# Antibody Fv design against a Candidatus Roizmanbacteria endonuclease

Target, an endonuclease from Candidatus Roizmanbacteria (possibly one domain of it): MQYFFYILRCADNSLYSGVTTDLNRRLSEHNGDGNKGAKYTRSHRPVQLVHTEQYEGRSAALRRESEVKNMTKEEKEKLLK

Starting Fv, numbered sequentially along each chain: VH: EVQLVESGGGLVQPGKSLKLSCEASGFPFSSVAMHWVRQAPGRGLESVAYISNDGSEKKYADAVKGRFTVSRDNAKNLLFLQMNILKSEDTAMYYCARNPNLGLYWGQGTMVTVSS VL: DIQMTQSPSSLPASLGDRVTINCQASQDIANLLNWYQQKPGKAPKLLIYYANRLDDGVPSRFSGSGSGRDSSFTISSLESEDIGSYYCQQLFSITTTFGPGTKLEIK

All structures and outcomes here were computed rather than measured, and real binding may differ.

## CDR-H3 and the target's strands

The first candidate, heavy-chain P100E, was predicted to weaken the interaction with the target greatly. Pro100 in CDR-H3 had made no steady contact with the target, yet with glutamate there the Fv could not be placed reliably. No lost contact explained this. Proline restricts the backbone, so it may have held the loop in a useful shape.

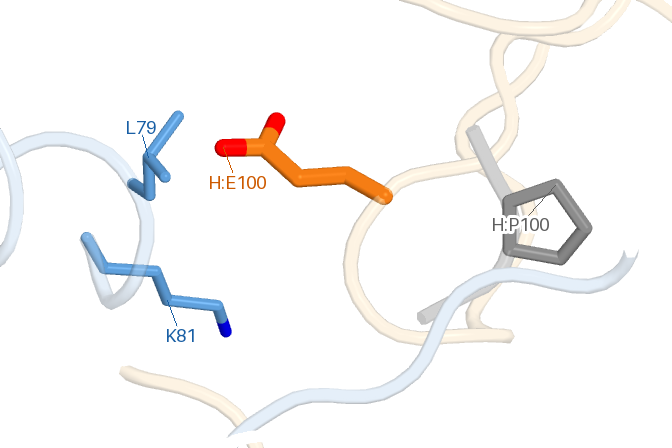
Heavy-chain P100E, with the old side chain in gray, the new one in orange, and target Leu79 and Lys81 in blue. Here and below, any dashes link polar atoms that lie close in one sampled model; a bond that most other predictions lack is treated as absent in the text.

With heavy-chain L102F + light-chain N31Q in place, the target was engaged far worse in the model than by the starting design. Heavy-chain Leu102 had rested against target Val50 and His51, while light-chain Asn31 only grazed target Asn24. The candidate had no dependable binding position. A rigid phenyl ring may have fitted poorly where leucine sat, but neither substitution was tested alone.

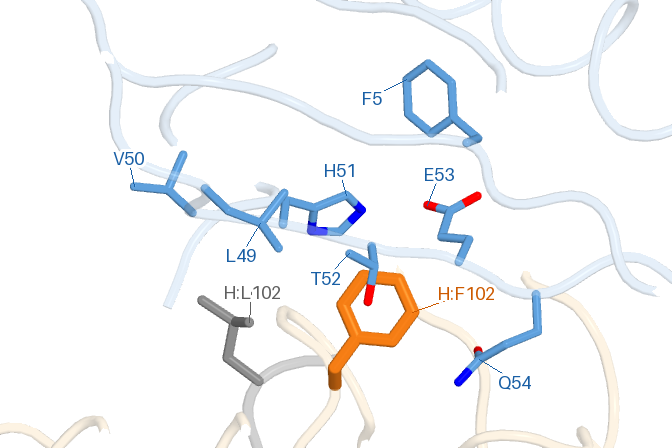
Heavy-chain L102F, laid onto the earlier design's pose, with target Phe5 and Leu49 through Gln54.

The heavy-chain N101S variant's predicted affinity rose above that of the starting design. Asn101 had only brushed target His51, Thr52, Glu53 and Leu79, whereas serine hydrogen-bonded to His51 and packed against it. The shorter polar side chain probably let CDR-H3 settle more closely against this strand. This candidate became the working design.

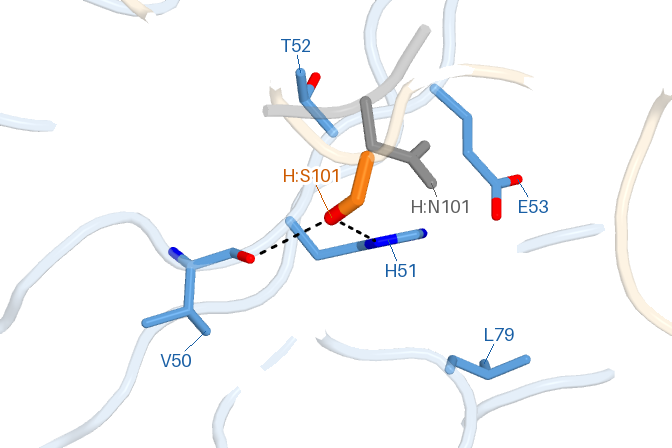
Heavy-chain N101S with target Val50, His51, Thr52, Glu53 and Leu79.

## CDR-H2 and the light-chain loops

Heavy-chain N53H + light-chain A30L amounted to a predicted improvement. Heavy-chain Asn53 had scarcely reached target Arg64 and Glu67. Histidine, whose ring offers both polar nitrogens and a flat face, hydrogen-bonded to target Tyr55 and Glu67 and lay against Tyr55 and Arg64. Light-chain Leu30 packed against target Leu23 and Asn24, where alanine had only grazed Asn24.

The Fv also shifted on the target. Heavy-chain Tyr50 gained a hydrogen bond to the target Gln54 backbone, and heavy-chain Asp54 formed a salt bridge with target Arg63 while approaching the like-charged Glu67. Heavy-chain Leu102 and light-chain Asn31 and Leu32 gave up contacts. The gain could not be assigned to either substitution, and both were carried forward.

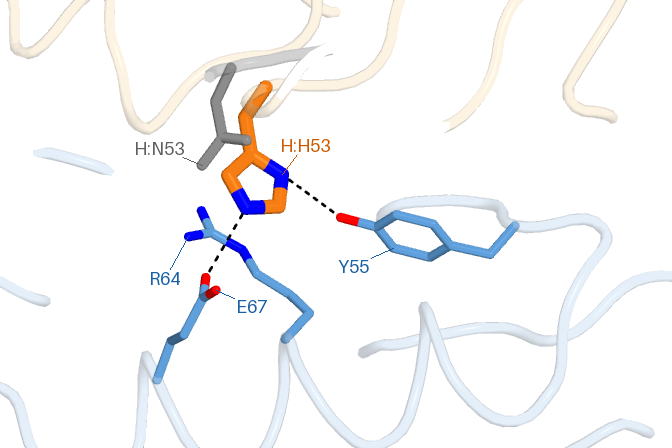
Heavy-chain N53H with target Tyr55, Arg64 and Glu67.

In the heavy-chain E57Y + light-chain S93A variant, modelled recognition of the target was far poorer. Heavy-chain Glu57 had packed against target Tyr55, Glu56 and Ala60 and hydrogen-bonded to the backbone of Glu56 and Gly57. Tyrosine engaged only Glu56. Light-chain residue 93 was marginal before and after. The bonds from heavy-chain Tyr50, His53 and Asp54 to target Gln54, Tyr55 and Arg63 also disappeared. The bulky ring may have displaced CDR-H2, though S93A could have contributed, and neither was kept.

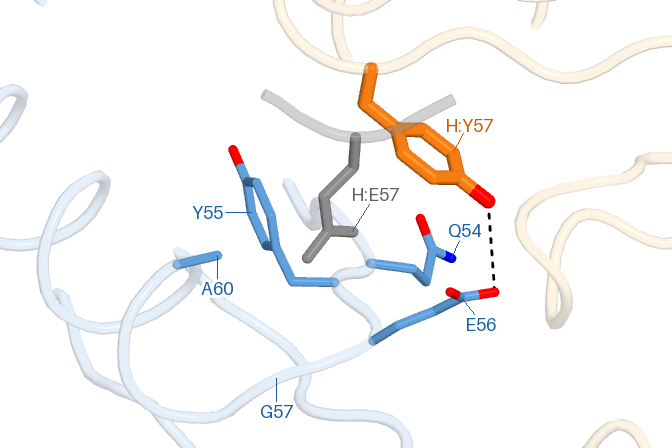
Heavy-chain E57Y with target Gln54 through Gly57 and Ala60.

Light-chain R53S + S93V was expected to weaken the interaction severely. Arg53 in CDR-L2 had lain against target Gln48 and hydrogen-bonded to the target Leu49 backbone, while Ser93 only skimmed target Gln2 and Gln54. No trustworthy arrangement of the complex emerged. Serine was probably too short to replace arginine, although a branched valine could also have disturbed CDR-L3.

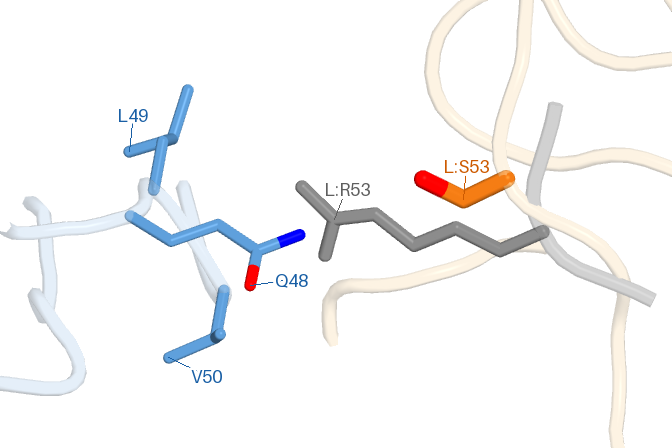
Light-chain R53S with target Gln48, Leu49 and Val50.

With heavy-chain A33P + E57Q in place, predicted engagement was about as good as with the working design. Pro33 packed against target Glu53, where alanine had made no lasting contact. Gln57 retained the contacts with target Tyr55 and Glu56 but not those with Gly57 and Ala60, and heavy-chain Asp54 lost its salt bridge to target Arg63. The new packing brought no net benefit, and the pair was set aside.

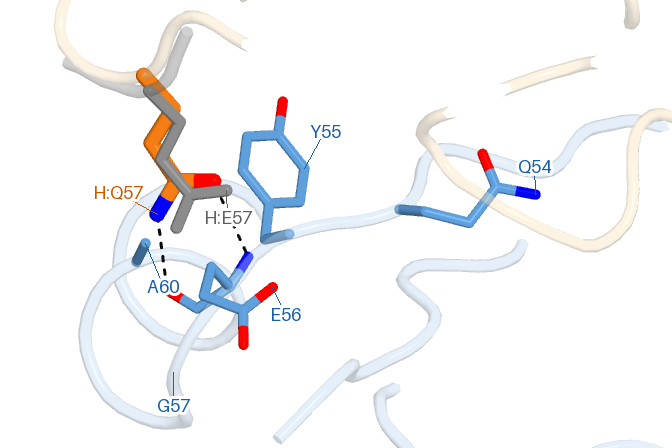
Heavy-chain E57Q with target Gln54 through Gly57 and Ala60.

The computed affinity of the heavy-chain Y50F + light-chain L30F variant sank far below that of the working design. Heavy-chain Tyr50 had bonded to the target Gln54 backbone, and phenylalanine lacks the hydroxyl for that. At light-chain position 30, a larger ring replaced the leucine lying against target Leu23 and Asn24. The complex could not be modelled with confidence, so a missing bond and crowding both remained possible causes.

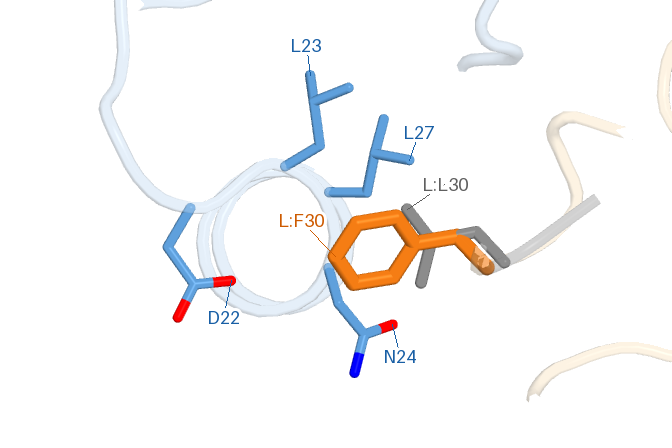
Light-chain L30F with target Asp22, Leu23, Asn24 and Leu27.

Light-chain Y50T was, in short, a large predicted setback. This CDR-L2 tyrosine had covered target Leu49 and Val50 and hydrogen-bonded to the Thr52 backbone, whereas threonine made no stable contact. CDR-H3 gained contacts with target His51 and Thr52, but CDR-H2 lost bonds to target Gln54, Tyr55 and Arg63. The tyrosine's reach and broad face therefore seemed to help position the whole Fv, and it stayed.

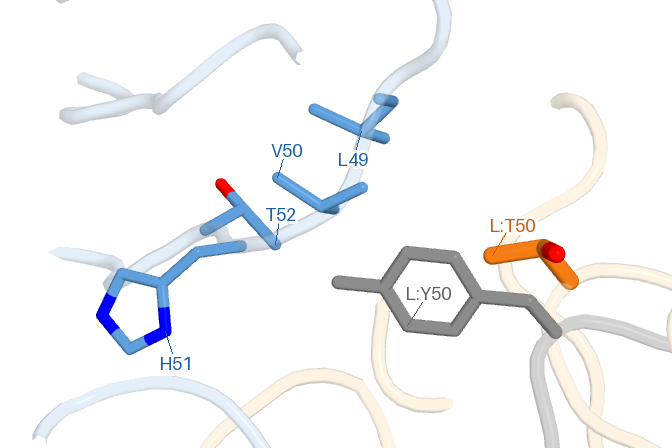
Light-chain Y50T with target Leu49 through Thr52.

In the variant with heavy-chain E57Q alone, predicted recognition was better. Glutamine again packed against target Tyr55 and Glu56 and bonded to the Glu56 backbone. Contacts with target Gly57 and Ala60 went, as did the hydrogen bond from heavy-chain Ser101 to target His51, so added contacts did not explain the gain. Removing a negative charge beside target Glu56 plausibly relieved repulsion. E57Q joined the working design, and the comparison suggested that A33P had earlier cancelled its benefit.

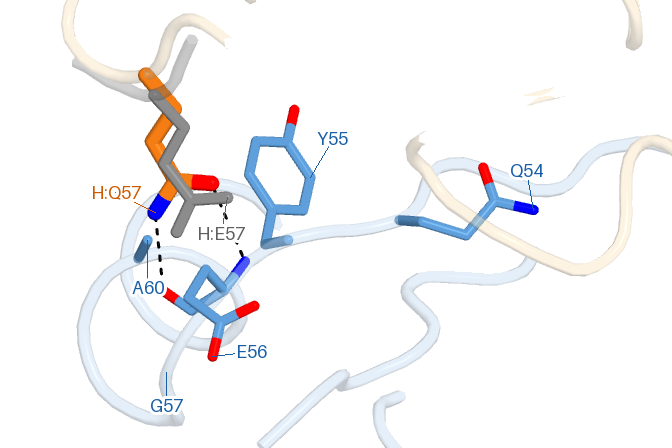
Heavy-chain E57Q with target Gln54, Tyr55, Glu56, Gly57 and Ala60.

## The light-chain side of the interface

Light-chain D55H weakened the modelled interaction with the target. Asp55 in CDR-L2 had formed a salt bridge with target Lys81, and histidine found no steady partner. Heavy-chain Tyr105 and light-chain Tyr49 also lost hold of that lysine. New contacts elsewhere, including a bond from heavy-chain Arg98 to the lysine's backbone, did not compensate. The negative charge probably held Lys81 in place, and the aspartate was retained.

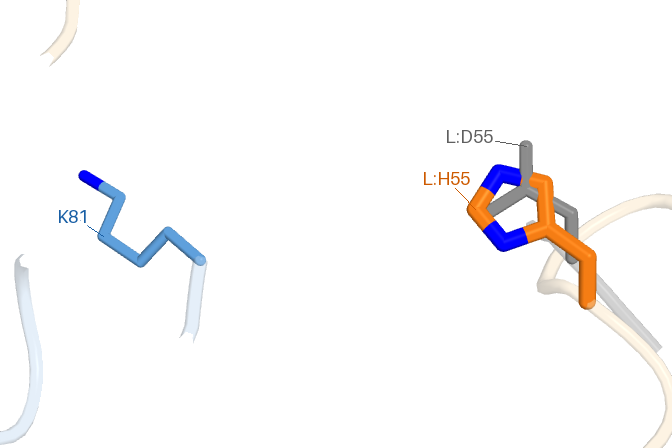
Light-chain D55H with target Lys81.

With light-chain L32F + Y49W in place, the target was predicted to be engaged less well than by the working design. Phe32 packed against target Phe4 and Leu23, which leucine had only brushed, and framework Trp49 lay against target Lys81 as tyrosine had. Across the interface, heavy-chain Ser101 and Leu102 gained strand contacts, but heavy-chain Pro28, Gln57 and Leu102 lost their packing with target Lys78, Tyr55 and Leu80, respectively. The larger rings may have bought local contact at the expense of overall fit.

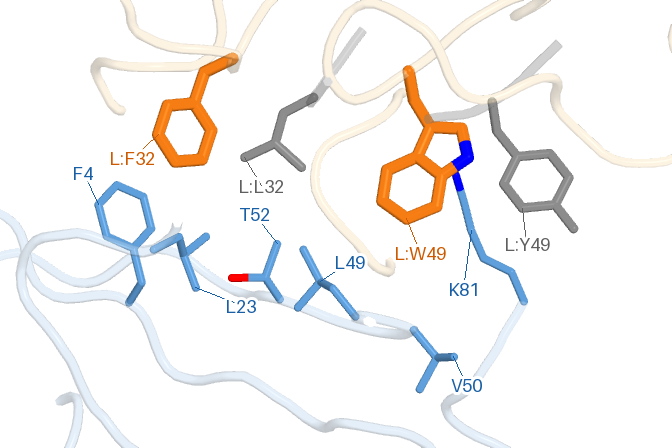
Light-chain L32F + Y49W with target Phe4, Leu23, Leu49, Val50, Thr52 and Lys81.

The light-chain N52D + I94M variant's expected affinity stayed roughly level with that of the working design. Residue 52 made no steady contact in either form. Met94 kept isoleucine's backbone hydrogen bond to target Gln2 and its packing against Gln54, and also reached target Tyr55 and Glu56. That gain may have been offset as heavy-chain Lys59 lost its salt bridge to target Glu56 and heavy-chain Tyr105 its bond to target Lys81. Neither substitution was kept.

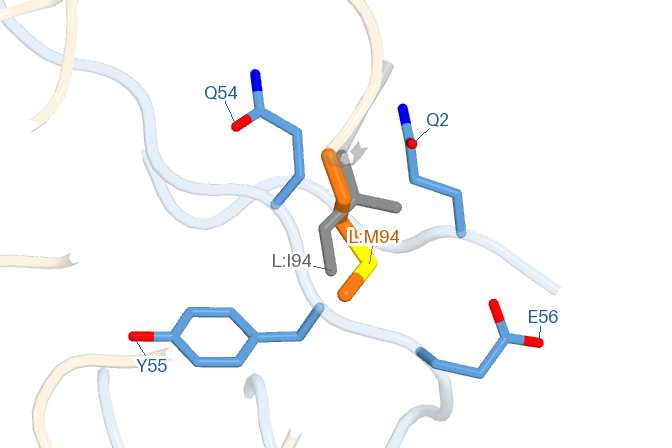
Light-chain I94M with target Gln2, Gln54, Tyr55 and Glu56.

Light-chain Y49F came out as a neutral change in the prediction. Phenylalanine rested against target Lys81 just as tyrosine had, suggesting that the ring supplied this contact and the hydroxyl added little. The working design kept its tyrosine.

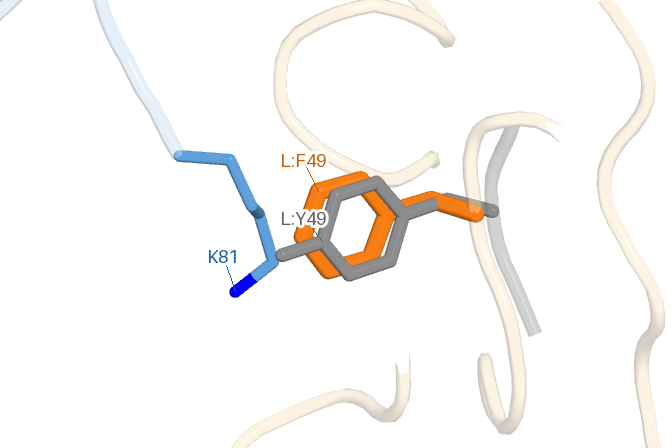
Light-chain Y49F with target Lys81.

In the light-chain F92Y variant, computed recognition was intact. Either ring packed against target Phe4, and the hydrogen bonds to target Gln2 and Gln54, made by the residue's backbone, persisted. The added hydroxyl gained no target partner, and the substitution was not adopted.

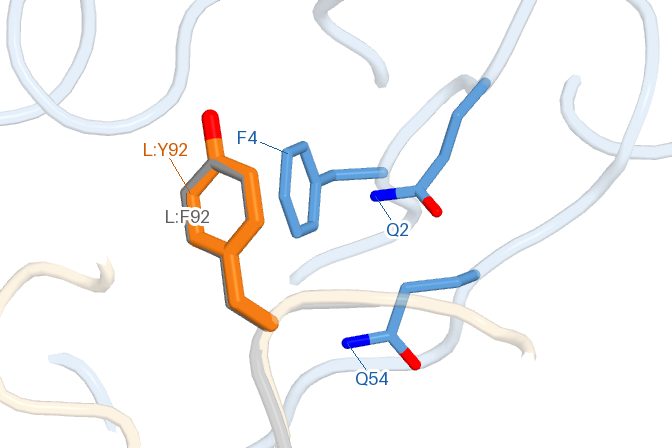
Light-chain F92Y with target Gln2, Phe4 and Gln54.

## The CDR3 and CDR1 loops of both chains

Heavy-chain L102A + light-chain I94N was predicted to weaken the interaction sharply. Heavy-chain Leu102 had packed against target Leu80, while alanine merely grazed target Val50. Light-chain Asn94 formed hydrogen bonds with target Gln54 but lost the backbone bond to Gln2. Bonds from heavy-chain Ser101 and light-chain Leu91 and Phe92 to target Thr52, Gln54 and Gln2 also went. Losing hydrophobic bulk may have loosened both CDR3 loops, although the separate effects were unknown.

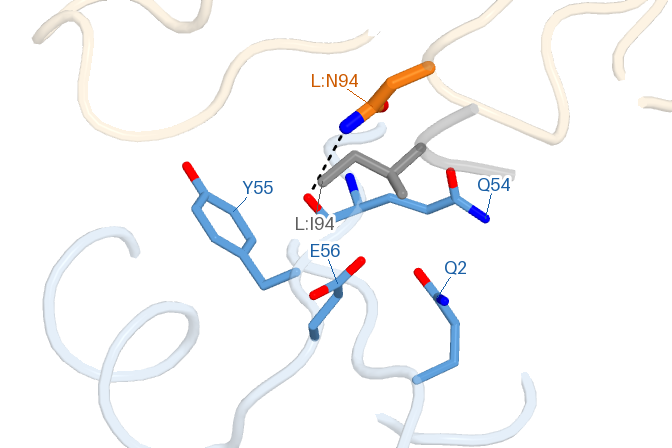
Light-chain I94N with target Gln2, Gln54, Tyr55 and Glu56.

With heavy-chain S31Q + light-chain L30Q in place, the target was engaged better in the model than by the working design. Heavy-chain Gln31 preserved serine's backbone hydrogen bond to target Arg64, and its longer side chain also bonded to Arg64 and packed against target Leu79. Light-chain Gln30 gave up leucine's packing and only skimmed target Asp22 and Leu23.

Elsewhere, light-chain Asn31 bonded to target Asn24, the heavy-chain Pro100 backbone bonded to target His51, and heavy-chain Leu102 traded target Leu80 for Thr52. Light-chain Tyr50 lost its contacts with target Val50 and Thr52. The reach of Gln31 offered a plausible explanation, but neither substitution was isolated. Both were kept.

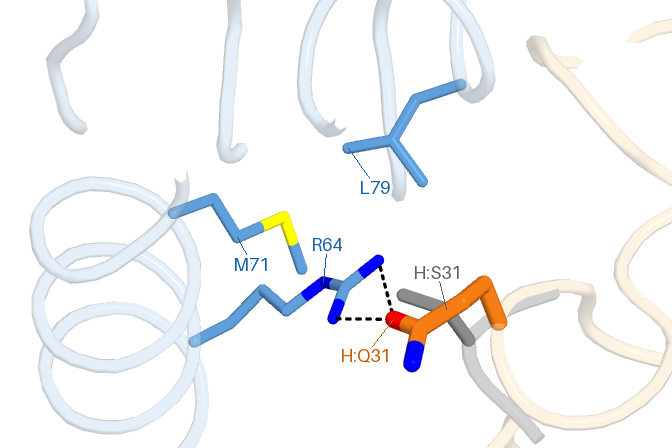
Heavy-chain S31Q with target Arg64, Met71 and Leu79.

## The whole interface

The best design overall carried heavy-chain S31Q + N53H + E57Q + N101S and light-chain A30Q. Its predicted binding was far better than that of the starting Fv, and its interface was modelled with confidence.

Final sequence: VH: EVQLVESGGGLVQPGKSLKLSCEASGFPFSQVAMHWVRQAPGRGLESVAYISHDGSQKKYADAVKGRFTVSRDNAKNLLFLQMNILKSEDTAMYYCARNPSLGLYWGQGTMVTVSS VL: DIQMTQSPSSLPASLGDRVTINCQASQDIQNLLNWYQQKPGKAPKLLIYYANRLDDGVPSRFSGSGSGRDSSFTISSLESEDIGSYYCQQLFSITTTFGPGTKLEIK

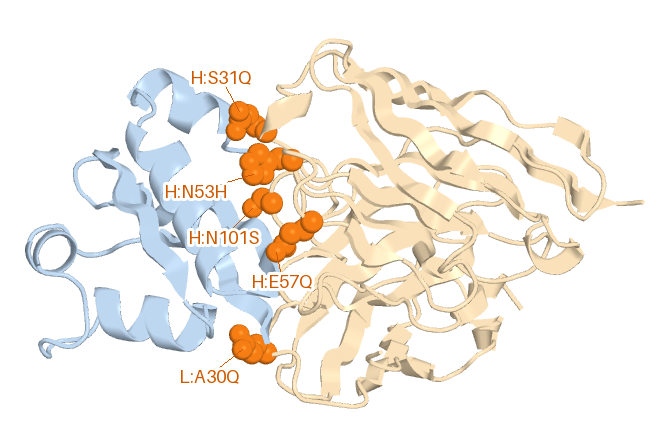
The whole final complex, with the target in pale blue, the Fv in pale orange and the side chains that differ from the start as orange spheres.

## What the target wanted from a binder

The predictions favored an Fv that followed the target's strand from Leu49 to Glu56 and reached the neighboring helices. On the heavy chain, the clearest preferences were a small polar serine at 101 against target His51, a neutral glutamine at 57 beside target Glu56, and proline over glutamate at 100. Heavy-chain His53 and Gln31 supplied hydrogen-bonding side chains long enough to engage the patch formed by target Tyr55, Arg64 and Glu67, and a medium-sized aliphatic residue appeared to suit heavy-chain 102. The evidence for those positions came only from paired substitutions.

On the light chain, the predictions favored aromatic Tyr50 against target Leu49 and acidic Asp55 near target Lys81. Paired substitutions also pointed to a long hydrogen-bond donor at 53 and a hydrophobic residue at 94, while CDR-L3 held target Gln2 and Gln54 largely through its backbone. Either phenylalanine or tyrosine served at light-chain 49 and 92, and position 30 did not need to be hydrophobic.

The predictions disfavored shortening light-chain Tyr50 or replacing light-chain Asp55 with histidine. Less certainly, they argued against larger aromatic rings at heavy-chain 57 and 102 or light-chain 30 and 32, and against removing the hydroxyl of heavy-chain Tyr50. Heavy-chain Asp54 remained close to target Glu67, a possible repulsion that no candidate tested.